Nanobody variants against a bacterial thioesterase-like protein

The target was a bacterial fluoroacetyl-CoA-specific thioesterase-like domain-containing protein.

Target sequence: MKTESLMPGLTRTQTYETGERMRATQLQSDVFSTPAMIGLMEGTCVRLTEPFLDENEQTVGIHVDVYHTAATKIGQSVTITAELLEVKGNKIRYAVTAKNDSGTQIGHGTHWRAVINTKKFSKE

Starting nanobody, numbered sequentially along the chain: EVQLVESGGRLVRTGGSLRLSCAASGFTVSDYVMGWFRQAPGKEREVVAAIFAISGSTWHADFVKGRFTISRDNAKNTVYLQMNSLKPEDTAVYYCAAARQGLYVLIPEGYDYWGQGTQVTVSS

This is the structural model for those sequences.
């Protein structure tokens, strides 16, 4: 990984449209699920740091600590912001937030990912 | 519509203090990396300080370290630059800027939105 380029404060913001596969399956209403929000948060973290990884490197999630604080109807958009907080060895910590179309913050928290070498990892 | 409006620039004596303000509209300052830049006559625009989106942590250029402090007030959607111990070399037009994607936040090319600038003149 390009350690000089992985500075605290790096930020990626991305808007996603919510759809049927993101519905809370326990409810009979069109509500955006917590697992889907977490997935979008993880994906945004991956995309934030991917440009600064080497060719045989990628990240894997190792910890999620997030709150889903407001409901969103499926069909609305969700905007995720990810910020690099620190790099500790091969581990990266991110802050994440989510907002809906109304500008309401619907989620927040932190996420850890580990940088792995795909050749070494796959040989195990 | 995104707008950044700087204010507070004026003539001040060496050793004096000044606070610049940047009022933002059309977006929430805590979702963006916010920066202060300056441009002296005949010089290129250079980063002075930045404040990061989620964490609110700050970065300051070495030439202003200990003298200038960037801050923000999320309730007022406003970013500040407190400028102390001013020197004639600090004479410049000061610009507020916002970056949607905080990947290259120490150079002007990393910022998407700019204010019109406010003139700071430091007399001997």
């Amino acid at each position: 990984m390009k350690t000089e380029s992985l500075m605290p404060g790096l930020t990626r913001t991305q808007t996603y449209e919510t759809g049927e596969r993101m519905r809370a399956t326990q409810l009979q209403s069109d509500v955006f699920s917590t697992p889907a929000m977490i997935g979008l948060m993880e994906g945004t973290c991956v995309r934030l740091t991917e440009p600064f990884l080497d060719e045989n490197e990628q990240t894997v999630g190792i910890h999620v600590d997030v709150y889903h604080t407001a409901a969103t109807k499926i069909g609305q958009s969700v905007t995720i912001t990810a910020e690099l907080l620190e790099v500790k060895g091969n581990k990266i910590r991110y802050a994440v937030t989510a907002k809906n179309d109304s500008g309401t913050q619907i989620g927040h928290g932190t996420h850890w990912r580990a940088v792995i070498n795909t050749k070494k990892f796959s040989k195990e | 519509e995104v707008q950044l409006v700087e204010s507070g620039g004026r003539l001040v004596r060496t050793g004096g203090s000044l606070r610049l303000s940047c009022a933002a509209s059309g977006f929430t300052v805590s979702d963006y990396v916010m920066g202060w830049f300056r441009q002296a006559p005949g010089k290129e625009r250079e980063v002075v300080a930045a404040i990061f989106a989620i964490s609110g942590s700050t970065w300051h250029a070495d030439f202003v370290k200990g003298r200038f402090t960037i801050s923000r007030d999320n309730a007022k959607n406003t970013v500040y630059l407190q400028m102390n111990s001013l020197k004639p070399e600090d004479t410049a037009v000061y610009y507020c800027a916002a970056a949607r994607q905080g990947l290259y936040v120490l150079i002007p090319e990393g910022y998407d939105y700019w204010g019109q600038g406010t003139q700071v003149t430091v007399s001997s």

All structures and binding effects described here were computed, and none was measured.

The first mutant changed alanine 53 to proline in the nanobody's CDR2 loop, where the backbone of Ala53 had formed a hydrogen bond with the target's Glu83. Once this replacement was made, the predicted interaction was strengthened, and the mutant became the working design. Pro53 gave up the hydrogen bond and rested against target Thr11. Proline has no backbone NH to donate, but its compact ring may have more than compensated by adding contact and stiffening the loop.

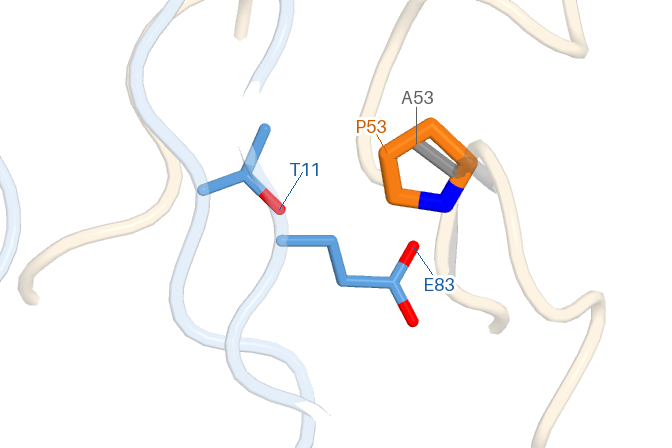
Alanine 53 to proline, with the old side chain in gray, the new one in orange, and target residues Thr11 and Glu83 in blue. These views use one predicted model apiece and draw its polar contacts as dashes; the discussion ignores those that don't recur across predictions.

Next came glutamine 101 to glutamate in CDR3. Gln101 had lain against the target's Thr13 and hydrogen-bonded to its backbone. Predicted binding after this replacement was far weaker than for the working design, so glutamine stayed. The mutant could not be placed reliably on the target. Glutamate has nearly the same shape but is negatively charged and lacks the amide's hydrogen bond donor, and either difference could have mattered.

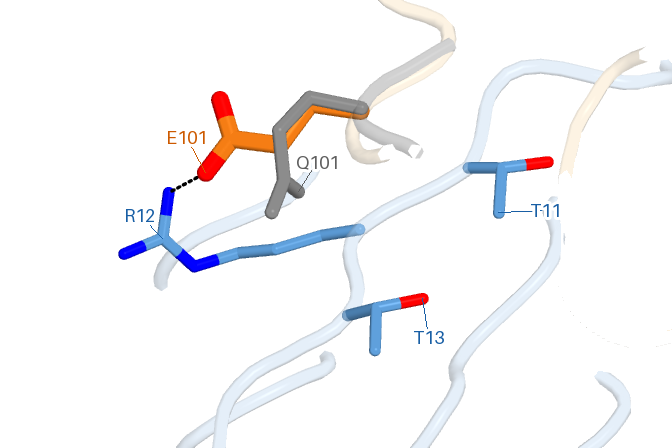
Glutamine 101 to glutamate, beside target residues Thr11, Arg12 and Thr13.

Leucine 103 to lysine altered a CDR3 residue that had touched the target's Phe52. With lysine in place, the nanobody was expected to bind far worse, and the replacement was dropped. No dependable model of the complex emerged. Leucine offers an aromatic ring a nonpolar surface, whereas lysine's charged tip would probably have been costly to pull out of water.

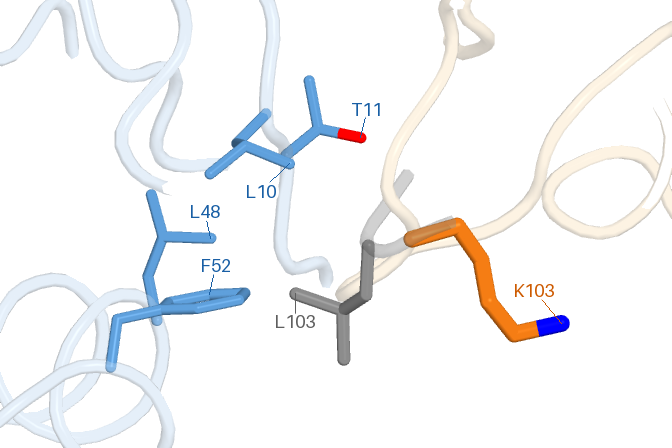
Leucine 103 to lysine, with target residues Leu10, Thr11, Leu48 and Phe52.

In CDR1, aspartate 31 to serine replaced a residue that had formed a salt bridge with the target's Lys99. The change severely undermined the modelled interaction, and Asp31 was kept. The mutant's position on the target was uncertain, but a neutral serine cannot form a salt bridge, which made the lost charge pair a likely cause.

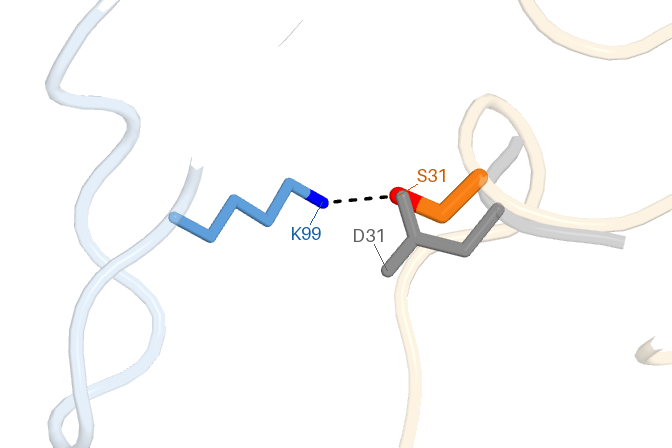
Aspartate 31 to serine, shown with target residue Lys99.

The following mutant took the nanobody's own phenylalanine 52 to leucine. This CDR2 ring had sat against the target's Gly9. Computed binding was much weaker afterward, leaving the working design unchanged. There was no trustworthy bound structure to inspect. Glycine leaves the backbone exposed, and a broad, flat ring may have covered that surface better than a smaller, branched leucine could.

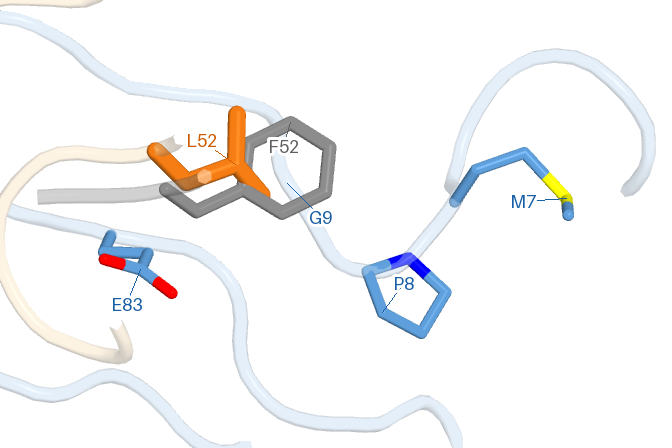
The nanobody's phenylalanine 52 to leucine, with target residues Met7, Pro8, Gly9 and Glu83.

Glutamine 101 to aspartate returned to the residue that had leaned on target Thr13 and bonded to its backbone. With aspartate there, the nanobody was predicted to bind far worse, and the mutant was set aside. Asp101 still made a hydrogen bond to the Thr13 backbone, but it now lay against target Arg12 instead. Being near a positive residue apparently did not make up for losing the longer, neutral amide.

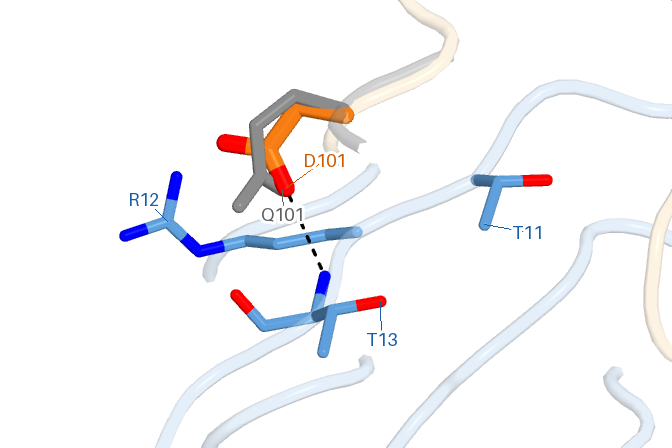
Glutamine 101 to aspartate, beside target residues Thr11, Arg12 and Thr13.

Valine 105 to glycine removed a CDR3 side chain that had made no consistent contact with the target. Once it was gone, the predicted interaction was greatly weakened, so the replacement was not kept. The mutant had no well-defined placement, and contacts did not explain the result. One possibility was that glycine loosened a loop whose other residues needed to be held in position.

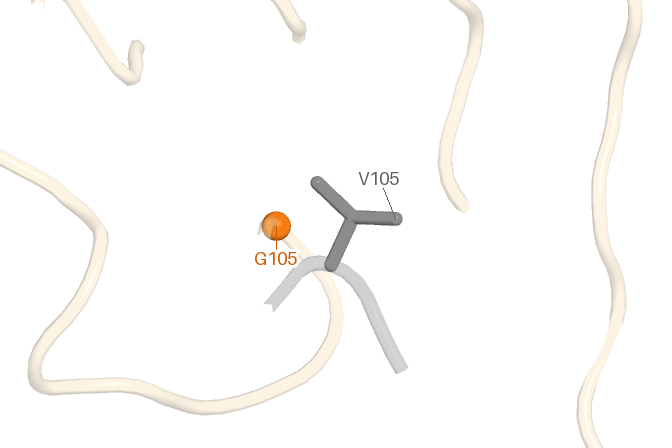
Valine 105 to glycine, with no target residue near enough to be drawn.

One position along, leucine 106 to arginine changed a residue that had rested on the target's Met7. Predicted binding after this replacement was far stronger, and Arg106 joined Pro53 in the working design. Arginine touched the same methionine, so the contacts alone did not account for the gain. Its hydrocarbon stem may have preserved the packing while its charged end suited the surrounding water better than leucine had.

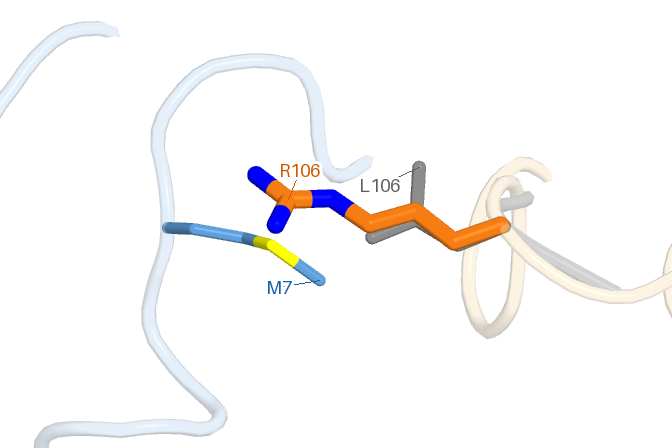
Leucine 106 to arginine, shown with target residue Met7.

On this new background, aspartate 31 to glutamine again replaced the salt bridge partner of target Lys99. The resulting nanobody was expected to bind much worse, and aspartate remained. Gln31 touched Lys99 without pairing charges and made a backbone hydrogen bond to target Thr13. Elsewhere, the nanobody's Pro53 reached target Thr81, its Gln101 shifted its packing from target Thr13 to Arg12, and its Arg106 lost target Met7. Two neutral residues had now fared poorly at position 31, suggesting that the negative charge was what counted.

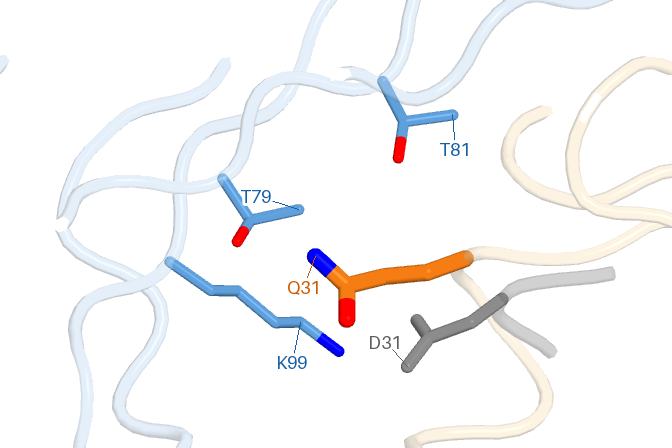
Aspartate 31 to glutamine, with target residues Thr79, Thr81 and Lys99.

Glutamine 101 to aspartate was then tried with Arg106 present. As before, Gln101 had both touched target Thr13 and hydrogen-bonded to its backbone. The replacement sharply undermined the computed interaction and was discarded. Asp101 retained a hydrogen bond to that backbone but no longer nestled against Thr13. Because the longer glutamate had also done badly, reach alone seemed an incomplete explanation, and the site probably preferred a neutral amide to an acid.

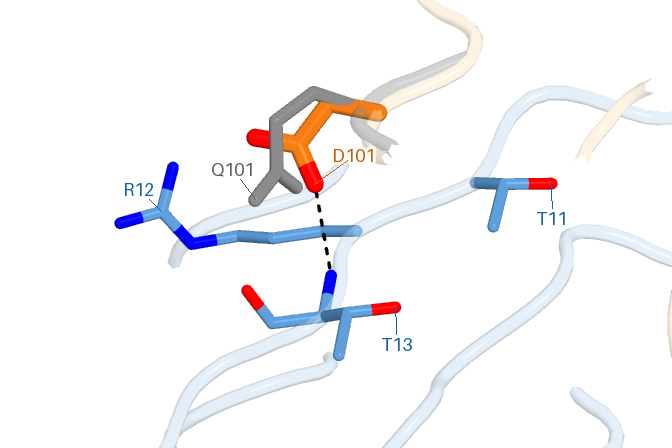
Glutamine 101 to aspartate in the Arg106 background, with target residues Thr11, Arg12 and Thr13.

Back in CDR2, serine 55 to asparagine changed a residue that had hydrogen-bonded to the target's Glu83 through both its backbone and its side chain. Modelled binding afterward was far weaker, and Ser55 stayed. No convincing bound arrangement was found. Serine's short side chain can hold a hydroxyl close to its own backbone NH, letting both meet one carboxylate, and the larger asparagine probably could not reproduce that geometry.

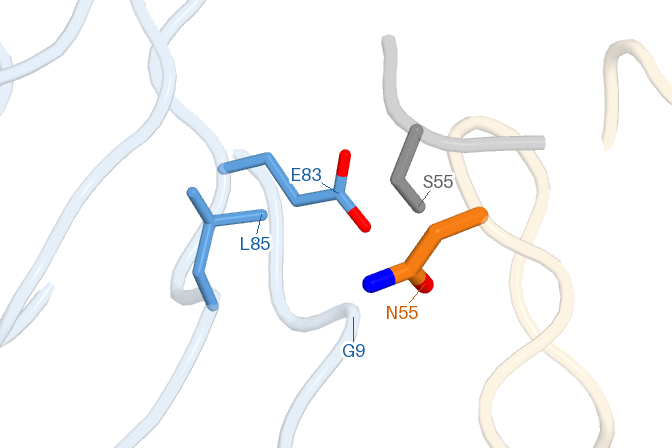
Serine 55 to asparagine, with target residues Gly9, Glu83 and Leu85.

Proline 53 to histidine exchanged the ring that had rested against target Thr11 for an aromatic one. With histidine in place, the nanobody was predicted to bind far worse, so proline was retained. The mutant's contacts could not be established. Both alanine and proline had been accommodated here, which hinted that histidine was too bulky or too polar for the space. It also lacked proline's restraint on the backbone.

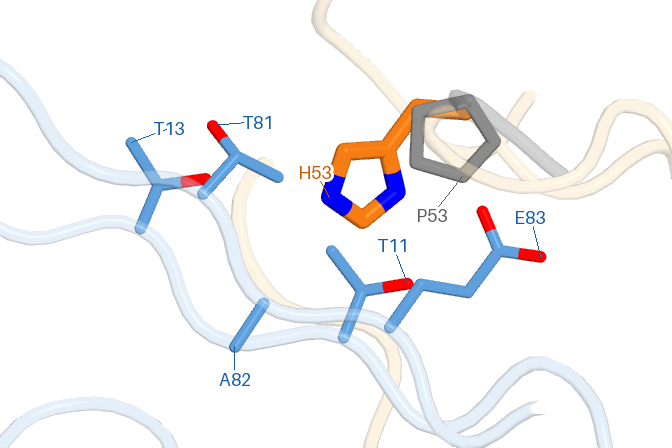
Proline 53 to histidine, with the mutant overlaid on the working design's pose among target residues Thr11, Thr13, Thr81, Ala82 and Glu83.

Valine 105 to tyrosine revisited the CDR3 position where valine had lacked any lasting contact with the target. Once this replacement was made, the predicted interaction was strengthened, and Tyr105 entered the working design. The tyrosine lay across the target's Met7, Gly9 and Leu10 and hydrogen-bonded to the backbone of Pro8. The nanobody's Phe52 also gained contact with target Pro8 and Glu83. A large ring tipped with a hydroxyl seemed able to span a gap that neither valine nor glycine could fill.

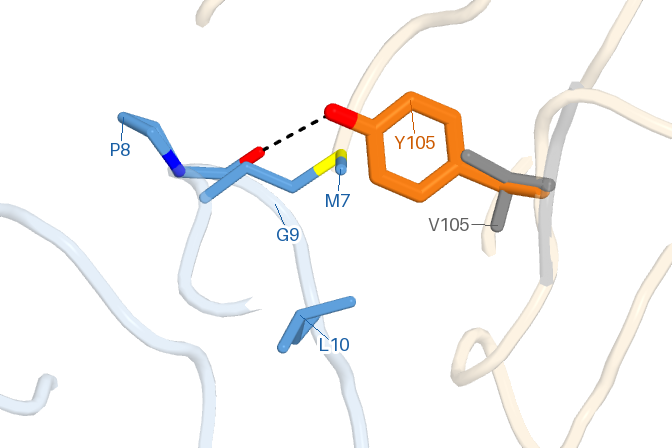
Valine 105 to tyrosine, with target residues Met7, Pro8, Gly9 and Leu10.

Glycine 102 to asparagine added a side chain where the CDR3 backbone had hydrogen-bonded directly to the backbone of target Thr11. Predicted binding after the replacement was much weaker, and glycine was kept. The backbone bond survived, and the nanobody's Ile54 picked up a contact with target Ala82, but its Phe52 lost those with target Pro8 and Glu83. Making room for a side chain so near the target strand may have strained the loop or nudged the nanobody out of alignment.

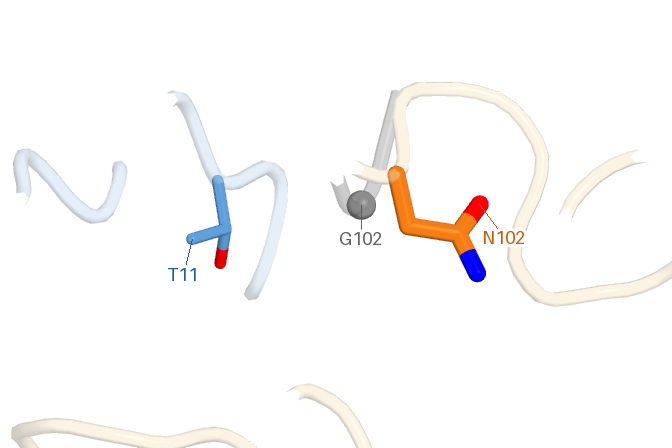
Glycine 102 to asparagine, shown with target residue Thr11.

Glycine 102 to leucine put a nonpolar side chain at the same backbone link to target Thr11. With leucine there, the nanobody was expected to bind far worse, and the working design stood. This mutant yielded no reliable complex. Since a polar and a nonpolar replacement had both been costly, the position probably depended on glycine's small size or its unusual backbone freedom.

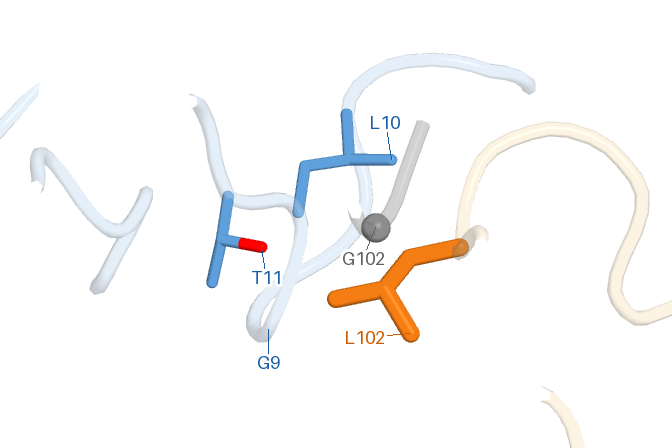
Glycine 102 to leucine, with target residues Gly9, Leu10 and Thr11.

The best design of the series combined alanine 53 to proline, valine 105 to tyrosine and leucine 106 to arginine. It was predicted to bind far better than the starting nanobody, and its interface was modelled with confidence.

Final sequence: EVQLVESGGRLVRTGGSLRLSCAASGFTVSDYVMGWFRQAPGKEREVVAAIFPISGSTWHADFVKGRFTISRDNAKNTVYLQMNSLKPEDTAVYYCAAARQGLYYRIPEGYDYWGQGTQVTVSS

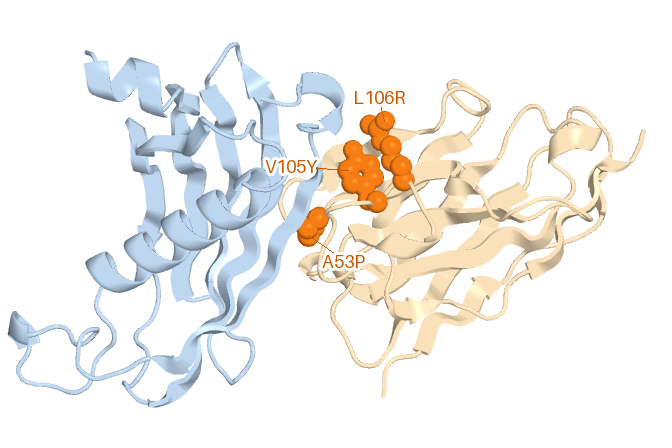
The whole final complex, with the target in pale blue, the nanobody in pale orange, and the side chains that differ from the start as orange spheres.

Overall, the predictions favored a binder that fitted closely against the target's strands. In CDR1, they favored a negative charge at position 31 to pair with target Lys99. In CDR2, they preferred aromatic Phe52 over target Pro8 and Gly9, compact Pro53 against target Thr11, and the small hydroxyl of Ser55 at target Glu83. The nanobody's Ile54 covered target Thr81, Glu83, Ala95, Val96 and Thr97, although no alternative was tested there.

In CDR3, the predictions favored a neutral amide at position 101 beside target Thr13, glycine at 102 along the backbone of target Thr11, and nonpolar leucine at 103 against target Phe52. Around target Met7, they preferred a large aromatic tyrosine at 105 and arginine at 106. The nanobody's Arg100 also met target Thr13 and Thr15, and its Tyr104 touched target Phe52, but neither was varied. The changes to avoid, by these predictions, were neutralizing position 31, losing the ring at 52, adding bulk beyond proline at 53 or serine at 55, placing an acid at 101, adding a side chain at 102, introducing a positive charge at 103, and stripping 105 down to glycine.